# Nanobody variants against a YybH family protein

The target is a YybH family protein from Actinomycetes.

Target sequence: MLDTVYEPEAVFVRRDGVRVSGAERRAANAGILALGRPIEVTPRQVHVAGDLALLIVDWSIEGHLAATATDVAKRGEDGLWRYVIDNPFGIDAP

Starting nanobody, numbered sequentially like the target: DVQLVESGGGLVQPGGSLRLSCAASESIVSIYTIAWYRQGPGEQRELVAVIFSGGNIKYADSVKGRFTISRDNAKNMVYLLMSNLRPEDTAVYYCNRGGKTPWGQGTQVTVSS

Predicted starting complex, target first:
Amino acid sequence: MLDTVYEPEAVFVRRDGVRVSGAERRAANAGILALGRPIEVTPRQVHVAGDLALLIVDWSIEGHLAATATDVAKRGEDGLWRYVIDNPFGIDAP
Amino acid sequence: DVQLVESGGGLVQPGGSLRLSCAASESIVSIYTIAWYRQGPGEQRELVAVIFSGGNIKYADSVKGRFTISRDNAKNMVYLLMSNLRPEDTAVYYCNRGGKTPWGQGTQVTVSS
């Protein structure tokens, strides 16, 4: 499930620069999934320090969207990486 | 607001070439993702080519090997060089910040005998 790839306190940054979490974050993610289109993803940089990762990712969705994301992930004690900051429009925002 | 203005369209024969230009109102072409889209008669707008801020480039499968996107930061321009044009490339072409509204007027490309 989409929610399982996020830390409970994870932040999503909207294209307008507004930061959201919790229920509002889940709603924003659901809206993107409702497009039902394949997402092409090309990692540009990945920087790992212990259990933290900084991700710079070029991505596009067929038809309309293309941007460069700047995300932060954390590796849990279960070994799984989860987002703590999901910033899909990163350097392309606002 | 930043404005992107398309130009360079026209009538061209199959197999011909044409270069489209995208002029930005501000020095932003190296900062943001800039993409060319096209919309043919009765069709949905489709992404054709994209250049990301870091310089990575992607093309739609239908235009790979025939179209080249490039940018000139000094002139604040993004270009689309179209070669070996086919009738199915006939469309209004738009340049845009990766799908951000609003869209410009576009520039018409017509490939016909």
């Amino acid at each position: 499930m989409l929610d399982t790839v996020y830390e409970p306190e994870a932040v999503f940054v909207r294209r307008d620069g507004v930061r959201v979490s919790g229920a509002e974050r889940r709603a924003a993610n659901a809206g993107i999934l409702a497009l039902g289109r394949p997402i092409e993803v090309t990692p540009r940089q990945v920087h790992v320090a212990g259990d933290l990762a900084l991700l710079i990712v070029d991505w596009s969705i067929e038809g309309h969207l293309a941007a460069t994301a700047t995300d932060v992930a954390k590796r849990g004690e279960d070994g799984l990486w989860r987002y703590v900051i999901d910033n899909p429009f990163g350097i392309d925002a606002p | 607001d930043v404005q992107l203005v398309e130009s360079g369209g026209g009538l061209v024969q199959p197999g011909g070439s044409l270069r489209l230009s995208c002029a930005a109102s501000e020095s932003i072409v190296s900062i943001y993702t800039i993409a060319w889209y096209r919309q043919g008669p009765g069709e949905q707008r489709e992404l054709v080519a994209v250049i990301f801020s870091g310089g990575n480039i992607k093309y739609a499968d239908s235009v790979k090997g025939r179209f080249t996107i490039s940018r000139d930061n000094a002139k604040n321009m993004v270009y689309l060089l179209m070669s070996n044009l086919r009738p199915e490339d006939t469309a209004v072409y738009y340049c845009n910040r990766g799908g951000k509204t609003p869209w410009g007027q576009g520039t018409q490309v017509t490939v016909s005998s």

All structures and binding outcomes here are predictions, with no affinity measurements behind them.

## CDR2 and CDR3 at the target's strands

What do F52R and S53P in the binder's CDR2, with G98M in CDR3, do to the starting design? The combination is predicted to be strongly deleterious. In the parent, F52 lies against target D58, W59, A66 and A67, S53 hydrogen-bonds to target R44, and G98 pairs backbone to backbone with target A66. The variant cannot be placed reliably, so its contacts are unknown, though losing the aromatic ring is a plausible cost.

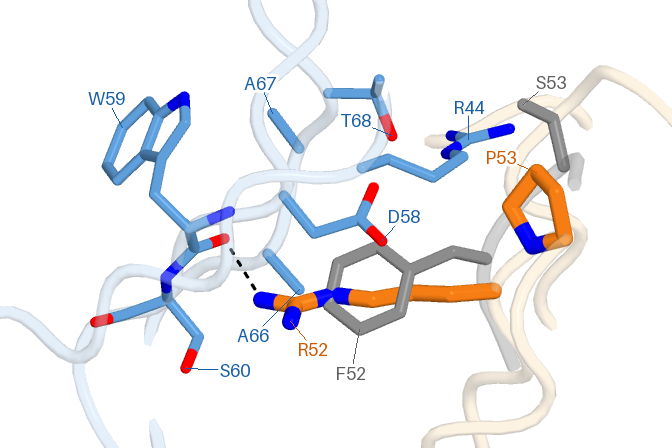
F52R and S53P near target R44, W59 and A66, with old side chains gray, new ones orange and target residues blue. Only one of the repeated predictions is pictured each time, with dashes for its possible hydrogen bonds; the text follows the consensus of the predictions, so the two can differ.

How does the starting design respond to F52W, G98S and K100I? This variant is predicted to be strongly beneficial and becomes the parent. W52 keeps the phenylalanine's contacts, reaches target S60 and adds hydrogen bonding to the backbone of target W59 and A67. A larger ring with a polar NH plausibly suits a strand surface with accessible backbone.

Binder S98 bonds to target R15 and the A66 backbone, while position 100 moves from target R15 to P94, a natural partner for isoleucine. In the framework, L47 engages target G63 and H64 as Y37 loses its bond to H64. No single swap can claim the gain.

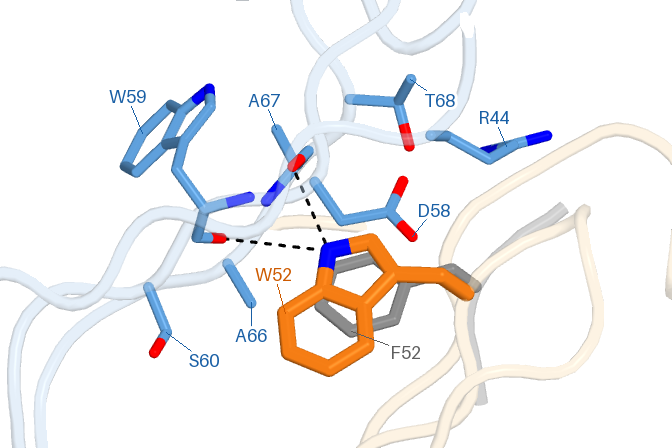
F52W beside target D58, W59, S60, A66 and A67.

What follows from W52S and G54S in CDR2, plus I100M in CDR3? The prediction is strongly deleterious, with no dependable model of the complex. Serine is probably too small to replace the tryptophan's broad contact. The other swaps alter binder G54, which grazes target R44, and I100, which rests on target P94, so they may contribute too.

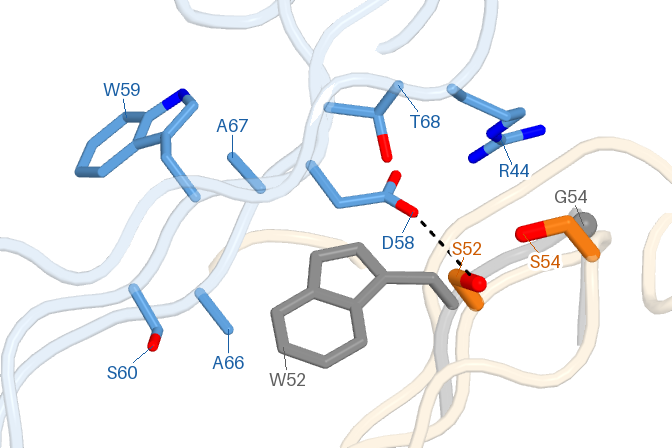
W52S and G54S near target R44, W59 and A67.

## CDR1 and its neighbouring loops

How do Y32L and T33I in CDR1 fare alongside R97K in CDR3? Together they are predicted to be strongly deleterious, and the binding geometry is left uncertain. In the parent, Y32 leans on target I91 and D92, T33 hydrogen-bonds to D92, and R97 bonds to the backbone of target D92 and A93. Isoleucine lacks threonine's hydroxyl, which may matter beside an aspartate.

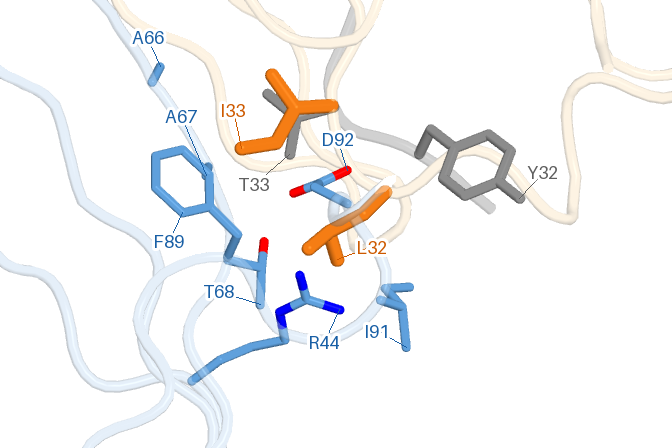
T33I and Y32L near target T68, I91 and D92, with the variant laid onto the earlier design's pose.

What is the effect of I31T in CDR1 with S53G in CDR2? The pair is predicted to be beneficial and is carried into the new parent. Binder residue 31 only brushes target I91 before and after. G53 gives up serine's hydrogen bond to target R44, while binder T33 gains one to target T68. Glycine may let the loops settle more comfortably, but the contacts do not clearly explain the gain.

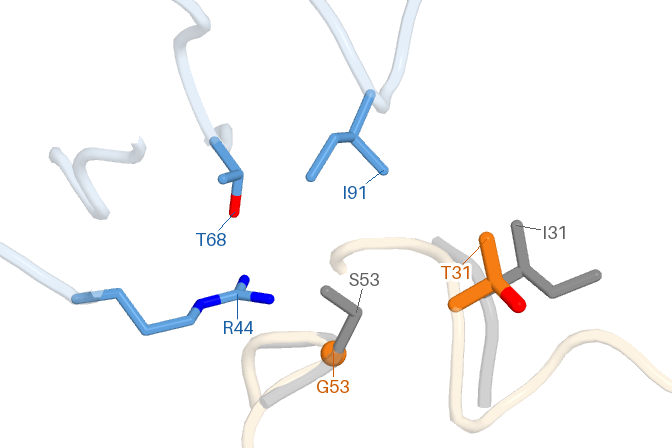
S53G and I31T with target R44, T68 and I91.

## CDR3 and the target's loops

What happens with G99K and T101P, both in CDR3? They are predicted to be deleterious. G99 only skims target R15 and L65, whereas K99 hydrogen-bonds to target R15 and H64 and presses against H64 and L65. Position 101 has no lasting contact either way, and binder W52 loses its packing on target A67. The added contacts may come at a cost in loop shape, since glycine is removed and a rigid proline introduced.

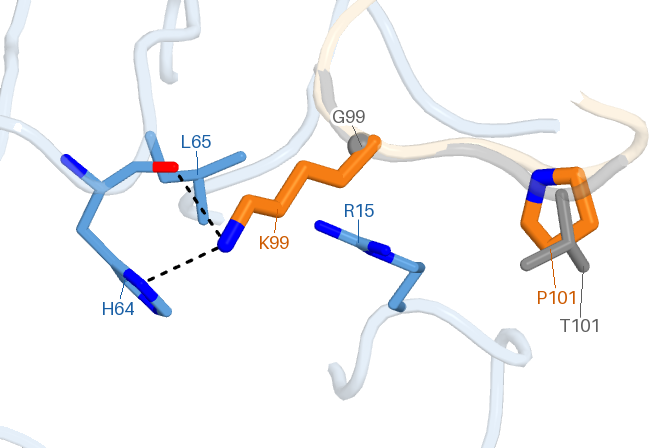
G99K and T101P with target R15, H64 and L65.

## Around the target's I91–D92 helix

Where does Y32R in CDR1, paired with R97S in CDR3, leave the design? The change is predicted to be neutral, and the parent stays. R32 forms a salt bridge with target D92 but gives up tyrosine's contact with I91. S97 loses arginine's bond to the D92 backbone, and binder T33 stops hydrogen-bonding to D92. Elsewhere, binder K58 bonds to target S60, and binder S98 and I100 reach target F89. Gains and losses appear to cancel.

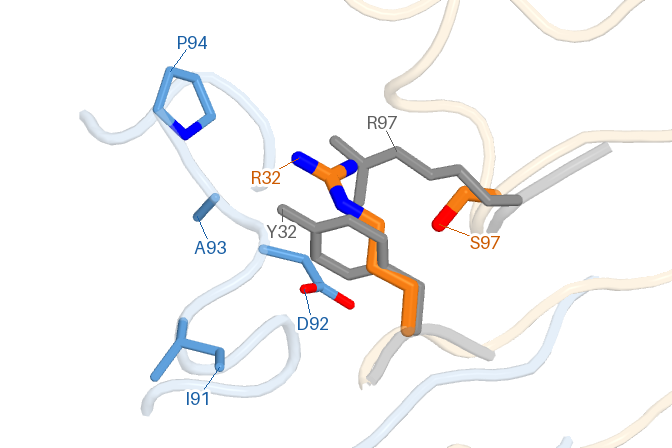
Y32R and R97S beside target I91, D92, A93 and P94.

What comes of N56Y in CDR2 with R97L in CDR3? A strongly deleterious effect is predicted. Binder N56 hydrogen-bonds to target D58, but the bulkier tyrosine makes only glancing contact with D58 and T42. L97 rests against target D92 without arginine's backbone bond, and binder S98 trades its bond to target R15 for one to D92. Losing polar contacts may outweigh the new packing of binder I100 on target F89 and D92.

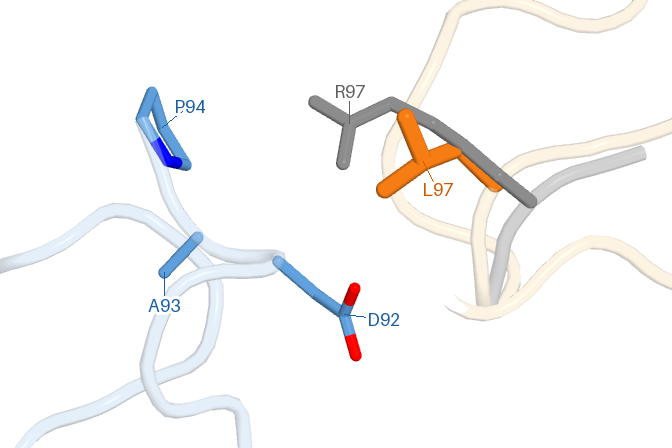
R97L beside target D92, A93 and P94.

How does the parent take Y32K in CDR1 and K58N in CDR2? These swaps are predicted to be strongly deleterious. K32 bonds to the backbone of target I91, but the tyrosine's packing on I91 and D92 disappears. Binder K58 forms a salt bridge with target E40, which uncharged N58 reduces to a hydrogen bond. Binder T33 also releases target T68. Since another basic residue at 32 appears in a neutral variant, the lost salt bridge is a reasonable suspect.

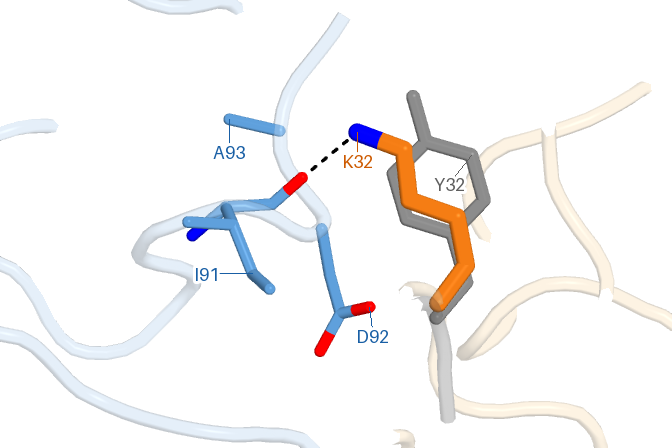
Y32K beside target I91, D92 and A93.

## The strand around target A66 and its surroundings

What do T31Y in CDR1 and S98I in CDR3 bring? The result is predicted to be strongly deleterious. Y31, despite its size, still only grazes target I91. I98 nestles against target A67, F89 and D92 but loses serine's bonds to R15 and the A66 backbone. Binder T33 and W52 also lose their bonds to target T68 and W59, respectively. A branched side chain at 98 may crowd the strand and disturb its neighbours.

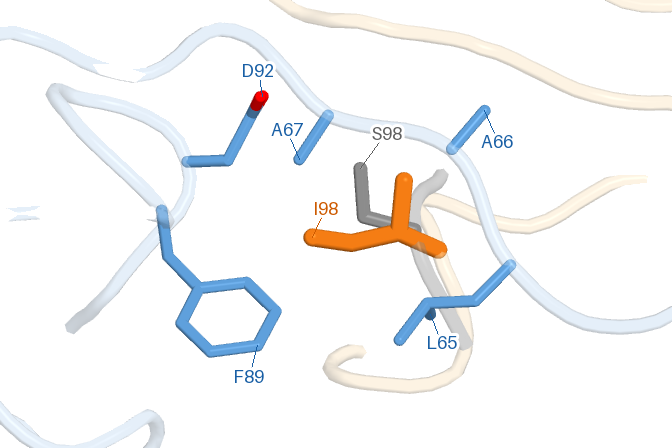
S98I among target L65, A66, A67, F89 and D92.

What if W52F and S98G restore two starting residues while N56Y is added? Predictions make this variant strongly deleterious. F52 retains only target D58 and A66, with no backbone bonding. G98 loses serine's hydrogen bonds, and Y56 loses the bond to target D58. Binder T33 slips off target A66 and A67, and a new salt bridge from binder R97 to target D92 does not appear to compensate. This fits a role for W52 and S98, although N56Y confounds the comparison.

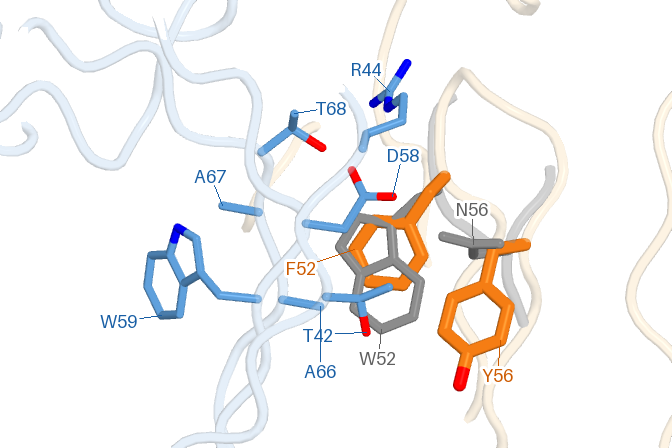
W52F and N56Y near target T42, D58, W59 and A66.

How does N56R in CDR2 work out with R97S in CDR3? It is predicted to be a deleterious pairing. R56 lies along target T42 and upgrades the hydrogen bond with target D58 to a salt bridge. However, S97 drops the bond to the target D92 backbone, and binder S98 loses its bond to target R15. R97S also occurs in the neutral variant, so either N56R is costly or Y32R offsets a cost there. A new salt bridge does not guarantee a predicted gain.

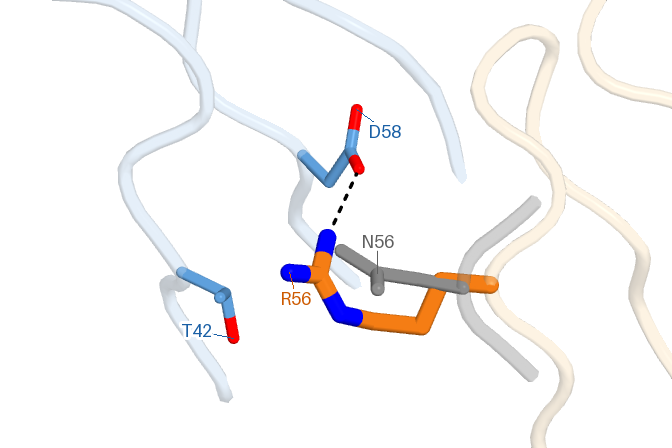
N56R beside target T42 and D58.

What results from T33K in CDR1 with R97F and I100Q in CDR3? The trio is predicted to be strongly deleterious. K33 bonds to the backbone of target A66 but forfeits threonine's hydrogen bonds to T68 and D92. F97 loses the D92 backbone bond, and Q100 leaves target P94 for R15. Binder W52 and S98 also lose their bonds to target W59 and A66, respectively, suggesting that longer lysine fits poorly at this central position.

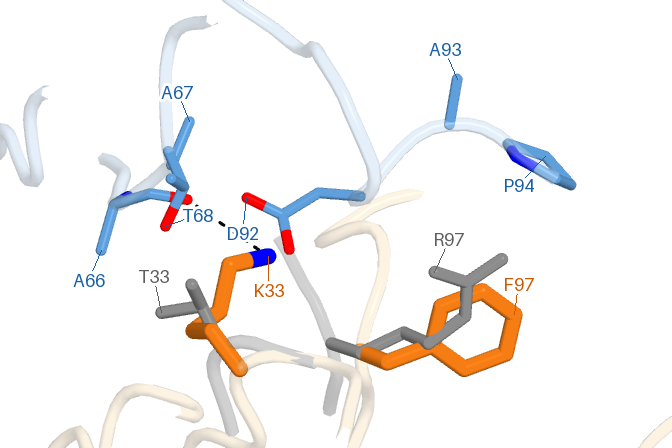
T33K and R97F near target A66, T68, D92 and P94.

## CDR2 and its neighbours facing target R44 and D58

What is the outcome of W52V and G53T in CDR2, with I100A in CDR3? The set is predicted to be strongly deleterious, and no trustworthy pose emerges. Valine probably cannot cover the strand surface as tryptophan does, and alanine offers less to target P94 than isoleucine. Threonine also adds bulk where binder G53 sits near target R44.

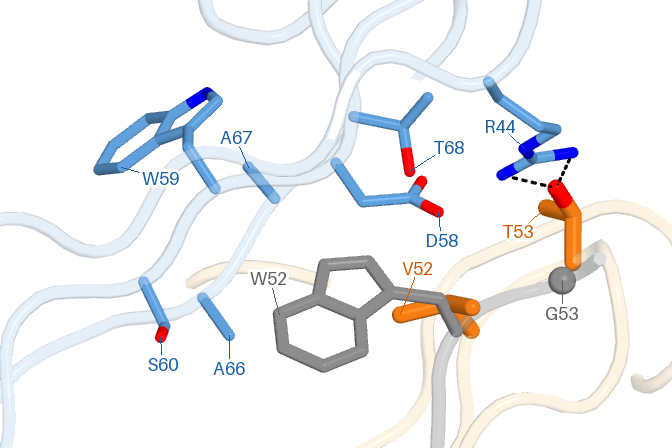
W52V and G53T near target R44, W59 and A67.

How do Y32M in CDR1 and G54W and N56L in CDR2 affect the parent? Their predicted effect is strongly deleterious, with the binder's placement unresolved. Methionine replaces the ring that rests on target I91 and D92, and leucine's side chain cannot hydrogen-bond to target D58. Tryptophan may be too large for the glycine site beside target R44.

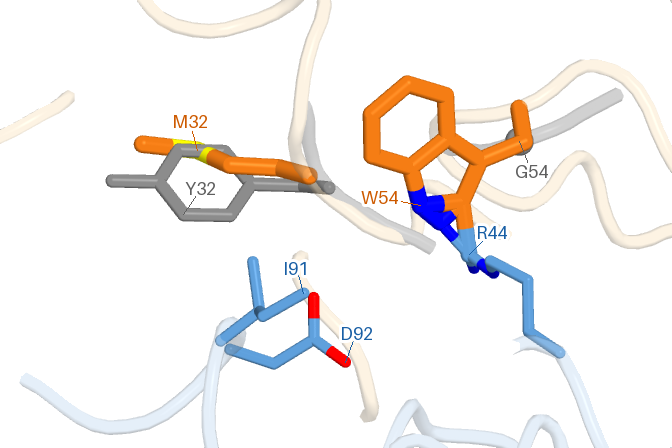
Y32M and G54W with target R44, I91 and D92.

## CDR3 and CDR2 beside the target's arginines

What do S98D and G99W do in CDR3? They are predicted to be strongly deleterious. S98 bonds to target R15 and A66 and touches D92, whereas D98 holds no lasting contact, perhaps because D92 repels it. W99 settles against target R15, which glycine only skims. As with G99K, binder W52 loses its packing on target A67, hinting that bulk at 99 shifts the fit.

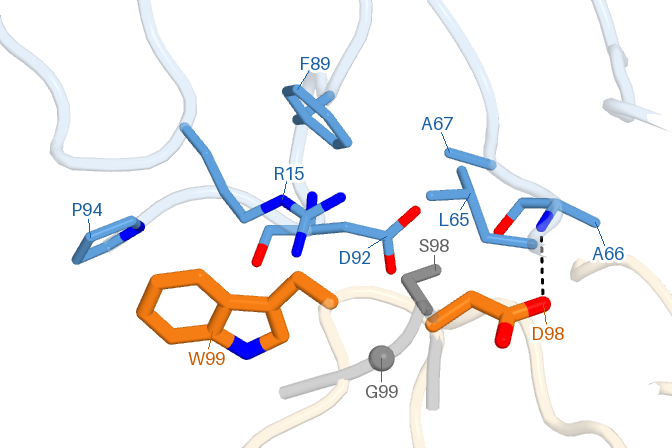
S98D and G99W near target R15, A66 and D92.

What about T31N in CDR1 with G54D and N56T in CDR2? This variant is predicted to be strongly deleterious and yields no credible pose. Binder T31 has little contact with target I91 to lose. Aspartate might seem suited to nearby target R44, but the loop may need glycine's flexibility at 54. Shorter threonine may also fail to reach target D58 as asparagine does.

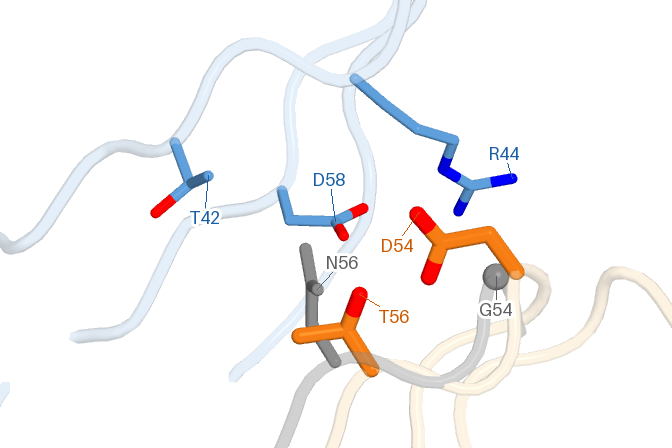
G54D and N56T with target T42, R44 and D58.

## What this target wants from a binder

The best design carries I31T, F52W, S53G, G98S and K100I. It is predicted to bind far better than the start, with moderate confidence in the modelled interface.

Final sequence: DVQLVESGGGLVQPGGSLRLSCAASESIVSTYTIAWYRQGPGEQRELVAVIWGGGNIKYADSVKGRFTISRDNAKNMVYLLMSNLRPEDTAVYYCNRSGITPWGQGTQVTVSS

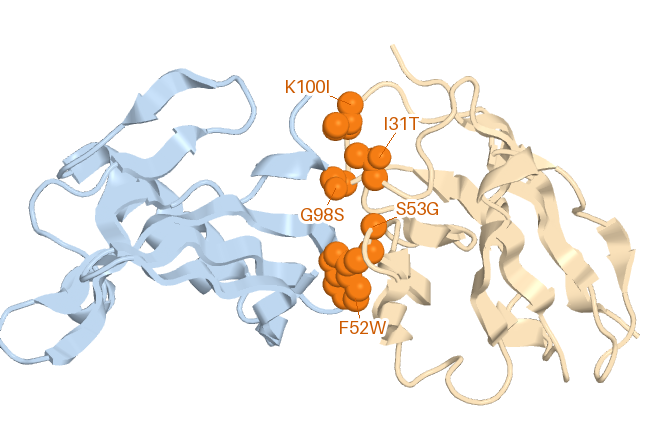
The final complex, with the target pale blue, the binder pale orange and side chains that differ from the start as orange spheres.

Because swaps always come in groups, each preference is an inference. The predictions favor tryptophan at binder position 52, spanning target D58–S60 and A66–A67, and small hydroxyl-bearing residues at 33 and 98, bonding around target A66, T68, D92 and R15.

Around that core, they favor binder N56 for target D58, binder K58 for target E40, and hydrophobic I100 for target P94. Framework L47 and CDR2 V50 add packing along target G63–A66. Binder Y32 and R97 suit the target's I91–D92 helix, although arginine and serine, respectively, are tolerated together.

The predictions favor keeping glycine at binder positions 53, 54 and 99. They argue against shrinking residue 52, placing bulky or charged side chains at 33 or 98, and trading established hydrogen bonds for extra packing.